# Editing a nanobody against HypA

The target was the hydrogenase maturation factor HypA from *Nguyenibacter vanlangensis*.

Target sequence: MHEMSLAENLLALIEEESRKQGFRCVHTVTVAIGVLGPVEPMALQFCFAAVARGTLAHKARLQIETVPANGFCPDCGYTGSVTEWHQDCPRCALANLVVTGGDDFFLTGLEVI

Starting nanobody, numbered sequentially along the chain: QVQLVESGGGLVQAGGSLRLSCAASGRTDGISQMGWFRQAQGKEREFVATINMRNGYTYYTNSVKGRFTISRDDATNTVYLQMNSLKPEDTAIYYCAALLEHWSPSGPYLENEAYWGQGTQVTVSS

Predicted structure:
């Protein structure tokens, strides 16, 4: 499962931060996920809870923030945020938006003890 | 502690339908999400569908969109997975899961816990 591997990687990042900063317990983990990426946020919730069992992040709350992608319409010059692949341009309704970003996954915050 | 009991699995021909049920019991007042995962023999467990128990929003993996519907019974802590147009590729053990959110007994912070059922077999013959 892709979300299981992401949860394992997230835990590894948390453990590395623990070695650097010396905290022993995490109660909140905040991640940012690109809205167009392949990650199902609700699946990641369950996978992280499973992976974190018995670790310093046991029972930690996982907060997920979504990051929109950027769109550009070469026909009318519209620029703005997009939330779907193949979204029509909201200004001219043509199906030709150029989409960049939106596949991010990164740790943005920890609340520790 | 929460117990999850799945039911409704079985053998069905391709193109057929099944309805899975998952009943939650015990300390269920903190359940924020419930959902379904599945595991085919020799494969990793994969996400199927979830429902937010507070606002009713649903999410599905792409391979089941338009064929499967997750729903809940407002009067009980029971969720359903209606599976239509079943394919042999849907053959798996289906697991119910619940995510609980509750205040930590040892501090002023929220905790999340996941609970899993024992699973129910769904077999789709060609």
């Amino acid at each position: 499962m892709h979300e299981m591997s992401l949860a394992e990687n997230l835990l590894a990042l948390i453990e590395e931060e623990s070695r650097k900063q010396g905290f022993r317990c995490v109660h909140t983990v905040t991640v940012a996920i690109g809205v167009l990426g392949p990650v199902e946020p609700m699946a990641l919730q369950f996978c992280f809870a499973a992976v974190a069992r018995g670790t310093l992040a046991h029972k930690a709350r996982l907060q997920i923030e979504t990051v929109p992608a950027n769109g550009f319409c070469p026909d009318c010059g519209y620029t703005g945020s997009v939330t779907e692949w193949h979204q029509d341009c909201p200004r001219c309704a043509l199906a030709n938006l150029v989409v960049t970003g939106g596949d991010d996954f990164f740790l943005t915050g920890l609340e520790v003890i | 502690q929460v117990q999850l009991v799945e039911s409704g699995g079985g053998l069905v021909q391709a193109g057929g339908s099944l309805r899975l049920s998952c009943a939650a019991s015990g300390r269920t007042d903190g359940i924020s999400q419930m959902g379904w995962f599945r595991q085919a023999q020799g494969k990793e467990r994969e996400f199927v569908a979830t429902i937010n128990m507070r606002n009713g929003y649903t999410y599905y993996t792409n391979s089941v969109k338009g064929r499967f519907t997750i729903s809940r019974d407002d009067a009980t802590n029971t969720v359903y997975l209606q599976m239509n147009s079943l394919k042999p590729e849907d053959t798996a053990i289906y697991y119910c899961a619940a995510l609980l959110e509750h205040w930590s007994p040892s501090g002023p912070y929220l905790e999340n816990e996941a609970y899993w059922g024992q699973g129910t077999q769904v077999t789709v013959s060609s």

All structures and binding effects here are predictions from computer-built interfaces, and none was measured.

## 1. Y57→N

Once the Y57→N variant was adopted, the binder was predicted to hold the target more tightly. This CDR2 position made no steady target contact as either tyrosine or asparagine, and binder F37 lost its packing against target M1, so the contacts do not explain the gain. The edit was carried forward.

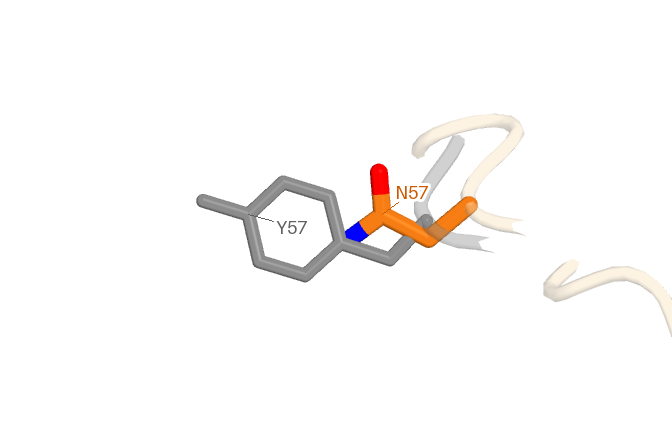
Y57→N, with no target residue near enough to draw; in the close-ups, old side chains are gray, new ones orange and target residues blue. Dashes in these pictures mark polar contacts in a single prediction; the text goes by what most predictions agree on, which may be fewer bonds.

## 2. L110→A

L110→A was a predicted loss for binding. In CDR3, leucine had packed against target R61, whereas alanine only grazed target K59 and R61. Arginine has a hydrocarbon stretch below its charged tip, and a lone methyl group was probably too short to cover it. Leucine stayed.

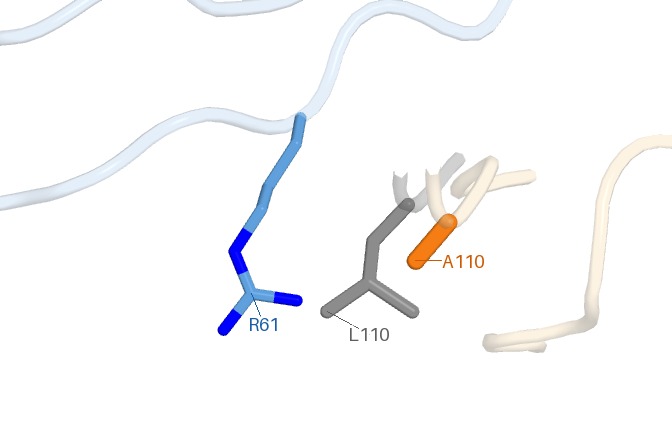
L110→A beside target R61.

## 3. Y109→N

With Y109→N, predicted binding weakened. This CDR3 tyrosine had rested on target H27 and I113. Asparagine kept only the H27 contact, and the salt bridge from binder E101 to target R61 also disappeared. The broad ring likely offered a packing surface that a small amide could not, and the edit was dropped.

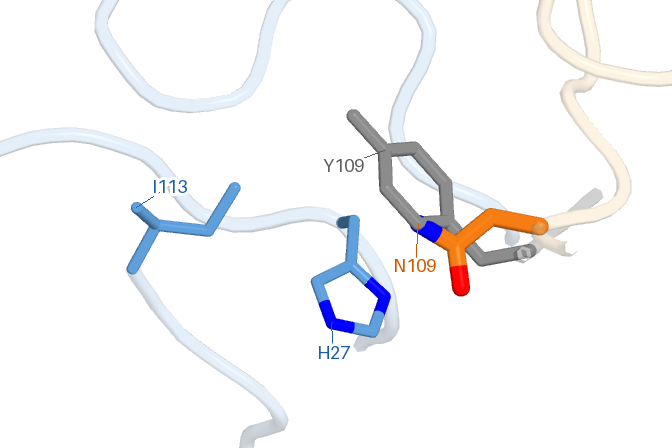
Y109→N with target H27 and I113.

## 4. L110→N

L110→N pushed predicted binding sharply downward. Leucine had lain against target R61, but the asparagine candidate could not be placed on the target with confidence, so its contacts are unknown. Together with the alanine result, this suggested a need for nonpolar bulk here. The edit was not kept.

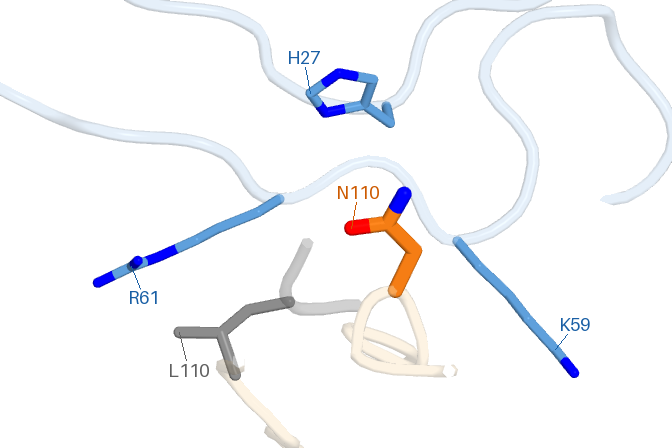
L110→N, overlaid on the earlier design's pose, with target H27, K59 and R61.

## 5. N112→Q

Once N112→Q was introduced, the modelled interaction with the target strengthened. Both residues at this CDR3 position made a backbone-to-backbone hydrogen bond with target K59 and packed on target R61. Glutamine added a hydrogen bond to the backbone of target L62, plausibly because its extra methylene let the amide reach that strand.

Elsewhere, binder Q33 gained a hydrogen bond to target Q45 and binder Y59 met target E40, while binder T50 left target M42. Y57→N/N112→Q became the best design so far.

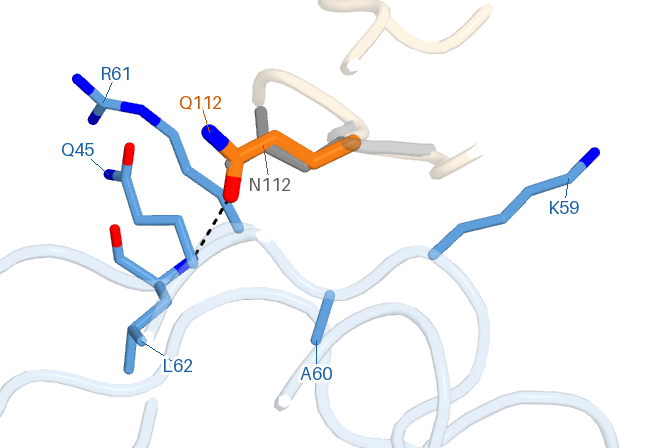
N112→Q among target Q45, K59, A60, R61 and L62.

## 6. Y109→N

When the Y109→N variant was built on this new background, the binder was predicted to hold the target more loosely. Tyrosine now packed only on target H27. Asparagine preserved that contact and added a hydrogen bond to the same histidine, which apparently did not make up for the missing ring. Tyrosine was retained.

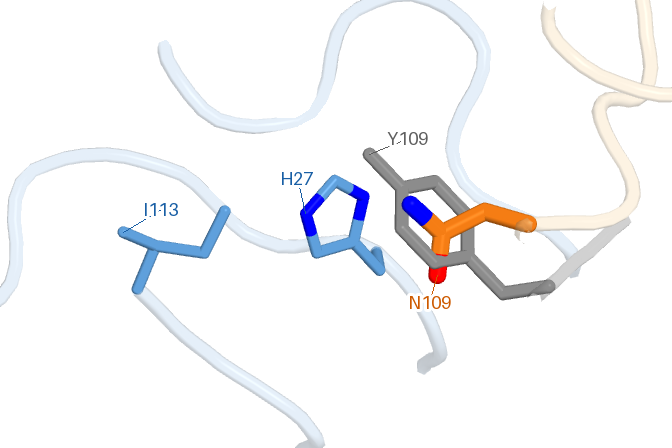
Y109→N near target H27 and I113.

## 7. A114→W

A114→W was a large predicted loss for binding. The backbone of this CDR3 alanine had been hydrogen-bonded to target R53. With tryptophan, no reliable arrangement of the complex emerged. Its rigid double ring may have been too large for the space beside the target helix, and alanine remained.

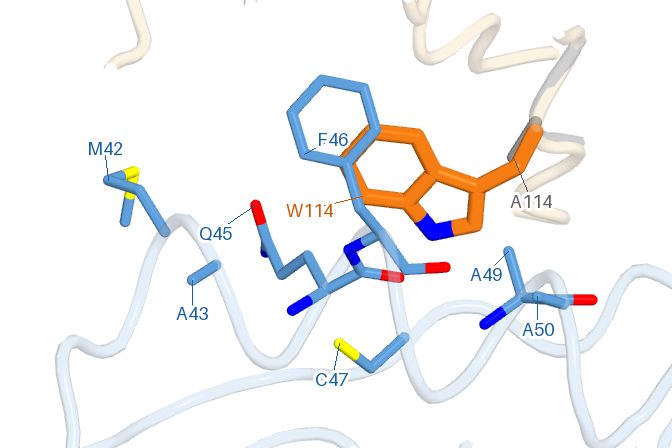
A114→W, superimposed on the earlier design's pose, with target M42, A43, Q45, F46, C47, A49 and A50.

## 8. E101→I

With E101→I, predicted binding weakened greatly. Glutamate in CDR3 had formed a salt bridge with target R61, and the isoleucine candidate had no dependable binding position. A hydrocarbon side chain cannot pair with arginine's positive charge, which may account for the loss. The edit was discarded.

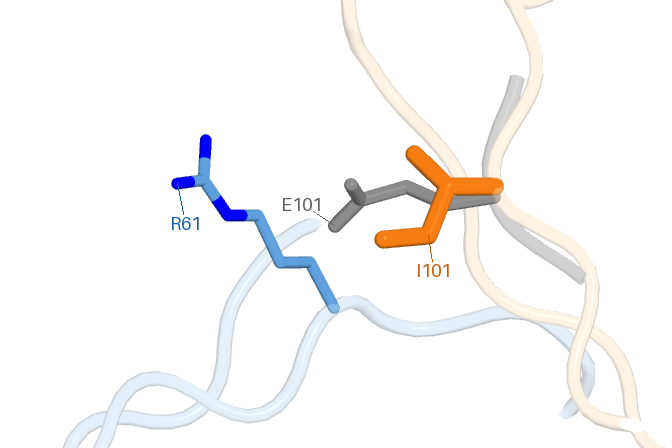
E101→I opposite target R61.

## 9. L99→R

Basically, L99→R drove predicted binding far downward. This CDR3 leucine had packed against Q45 and F46 on the target helix, while the placement of the arginine candidate was uncertain. A long, charged side chain probably suited this snug, largely nonpolar spot poorly. Leucine was kept.

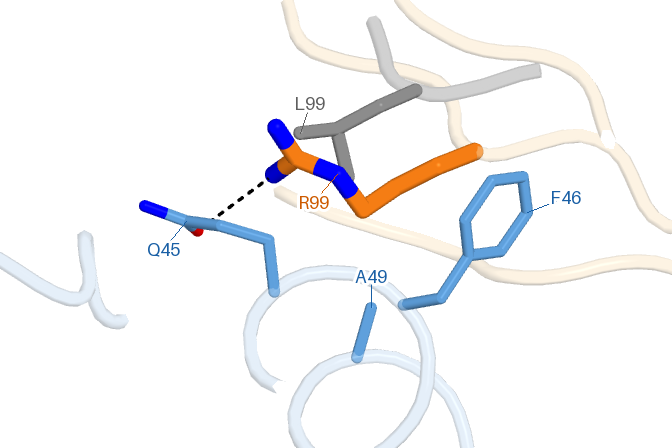
L99→R with target Q45, F46 and A49.

## 10. Q112→L

Once Q112→L was introduced, the predicted interaction weakened severely. Leucine retained the backbone bond to target K59 and the packing on target R61, but lost the hydrogen bond to the backbone of target L62. Binder Q33 also lost its bond to target Q45.

The original asparagine had lacked the L62 bond too, at a smaller cost, so the position seemed to prefer a polar group as well as sufficient reach. Glutamine stayed.

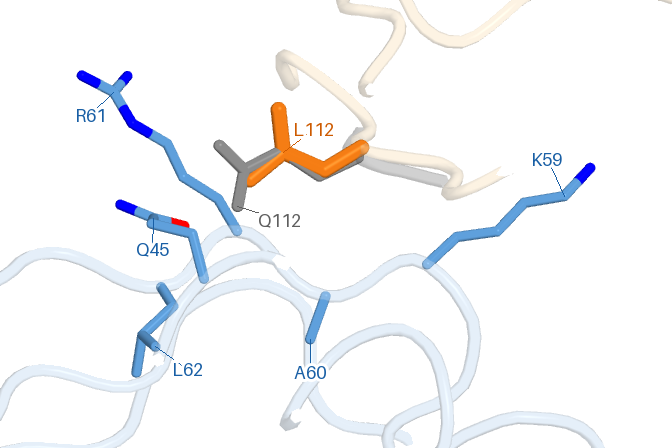
Q112→L among target Q45, K59, A60, R61 and L62.

## 11. Y59→F

With the Y59→F variant in place, the binder was predicted to bind about as before. Both rings at this CDR2 position packed on target E40 and M42, although binder E46 lost a contact with target M1. The hydroxyl appeared to contribute little in this background, and the best design so far was unchanged.

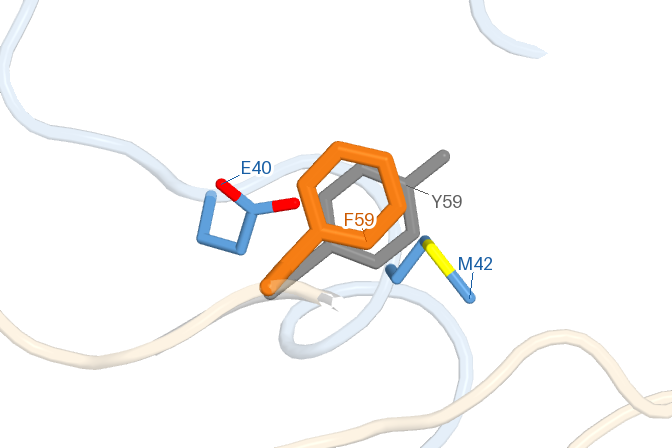
Y59→F against target E40 and M42.

## 12. L110→N

L110→N, now tried alongside Q112, was a heavy predicted loss for binding. Where leucine had packed on target R61, asparagine merely brushed target H27, K59 and R61, and binder E46 lost contact with target M1. Asparagine is branched like leucine but polar, so shape alone seemed insufficient here. The edit was set aside.

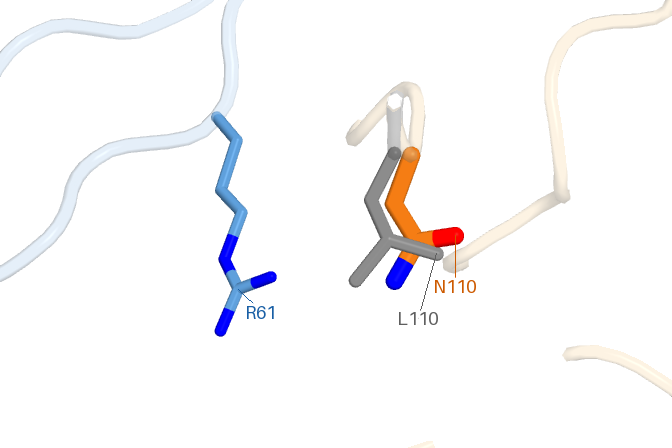
L110→N next to target R61.

## 13. A97→G

With A97→G, predicted binding held roughly steady. The methyl group of this CDR3 alanine had packed on target F46, which glycine scarcely reached. Meanwhile, binder Q33 gained a hydrogen bond to the backbone of target M42, binder N52 packed on that methionine, and binder E46 left target M1. Either the methyl mattered little or these shifts offset its loss. Alanine was retained.

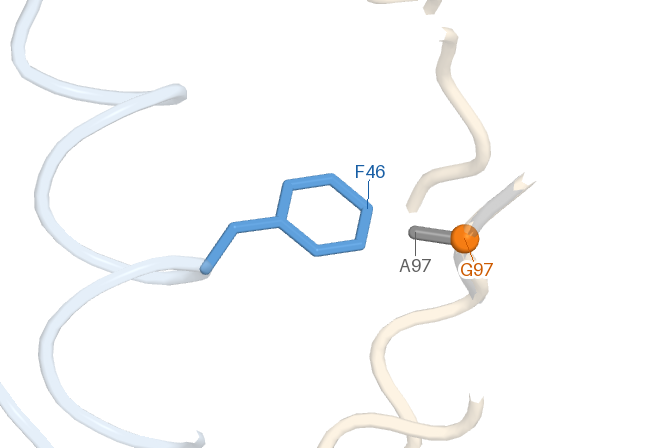
A97→G beside target F46.

## 14. L99→I

L99→I pushed predicted binding steeply downward. Leucine had touched target Q45 and F46, but isoleucine reached only F46. Binder T50 switched from target F46 to M42, binder F37 lost target C47, and binder Y59 lost target E40.

Isoleucine has the same atoms as leucine but branches closer to the backbone, which may have disturbed the surrounding fit. Taken with the arginine result, this suggested that shape mattered as well as nonpolar character. The edit was dropped.

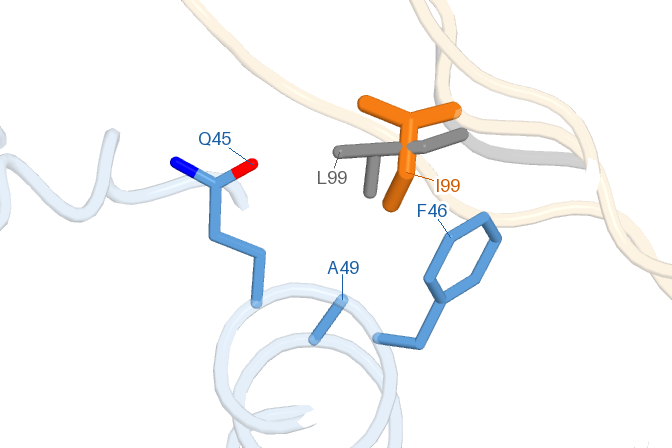
L99→I with target Q45, F46 and A49.

## 15. Y59→N

Once Y59→N was introduced, the modelled interaction persisted essentially unaltered. Tyrosine had packed on target E40 and M42, and asparagine kept only E40. Target Q45 exchanged its hydrogen bond with binder Q33 for one with binder Q112, while binder F37 and E46 lost target C47 and M1, respectively. Even the ring seemed dispensable here, but with no gain, tyrosine stayed.

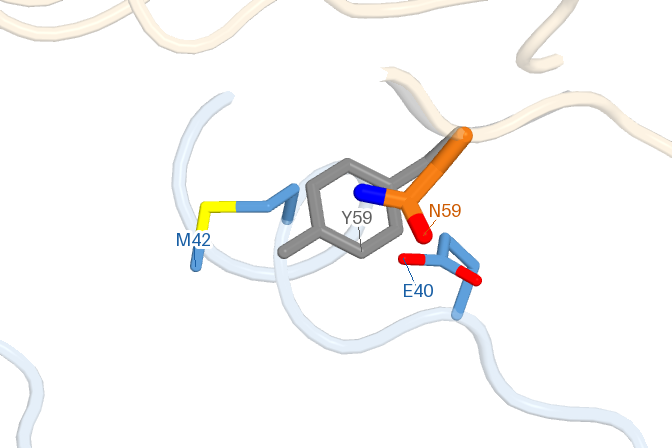
Y59→N near target E40 and M42.

## 16. A114→I

Once the A114→I variant was adopted, the binder was predicted to hold the target more tightly. Alanine's backbone bond to target R53 gave way to isoleucine packing on target F46, A49 and A50. A medium-sized hydrophobic side chain plausibly filled a space that alanine left open and tryptophan overfilled.

The wider interface shifted too. Binder Q33 bonded to the backbone of target M42, binder F37 met target M4, and binder F47 moved from target E40 to E3. Binder E46 and Y59 lost target M1 and M42, respectively. The edit was kept.

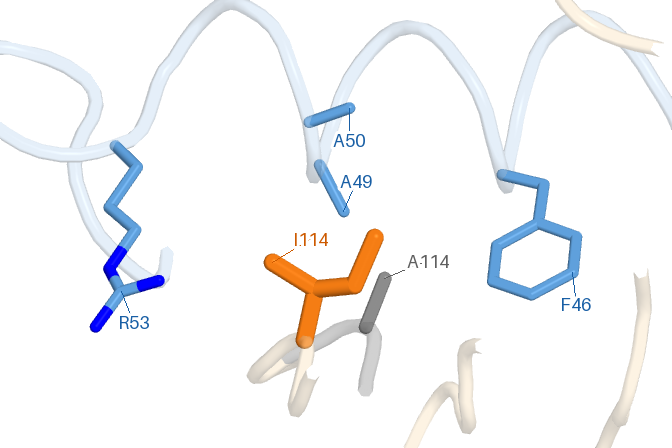
A114→I with target F46, A49, A50 and R53.

## What the predictions favor against HypA

The best design overall was Y57→N/N112→Q/A114→I. It had a confidently modelled interface and was predicted to bind far better than the starting nanobody.

Final sequence: QVQLVESGGGLVQAGGSLRLSCAASGRTDGISQMGWFRQAQGKEREFVATINMRNGNTYYTNSVKGRFTISRDDATNTVYLQMNSLKPEDTAIYYCAALLEHWSPSGPYLEQEIYWGQGTQVTVSS

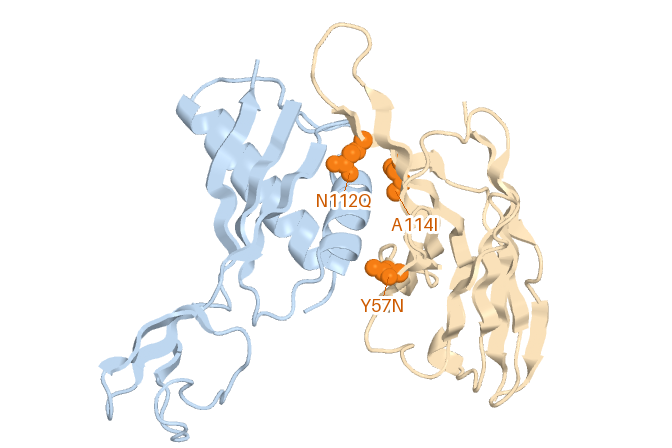
The whole final complex, with the target pale blue, the binder pale orange and the side chains that differ from the start as orange spheres.

The predictions favored close, mostly nonpolar packing around target F46, which was surrounded by binder Q33, F37, T50, A97, L99 and I114. Leucine was preferred at binder position 99, and isoleucine at 114, where it also covered target A49 and A50.

A second patch centered on target H27 and K59 through L62. There the binder did best with an aromatic ring at 109, a sizeable nonpolar side chain at 110, and glutamine at 112 to reach the target backbone. Glutamate was favored over isoleucine at 101, although its salt bridge was absent from the final model. Away from this patch, binder positions 59 and 97 tolerated the edits tried, and asparagine was preferred at 57 for no evident structural reason.

The binder edits that the predictions advised against were arginine or isoleucine at 99, small or polar replacements at 109 and 110, hydrocarbon side chains at 101 and 112, and a residue as bulky as tryptophan at 114.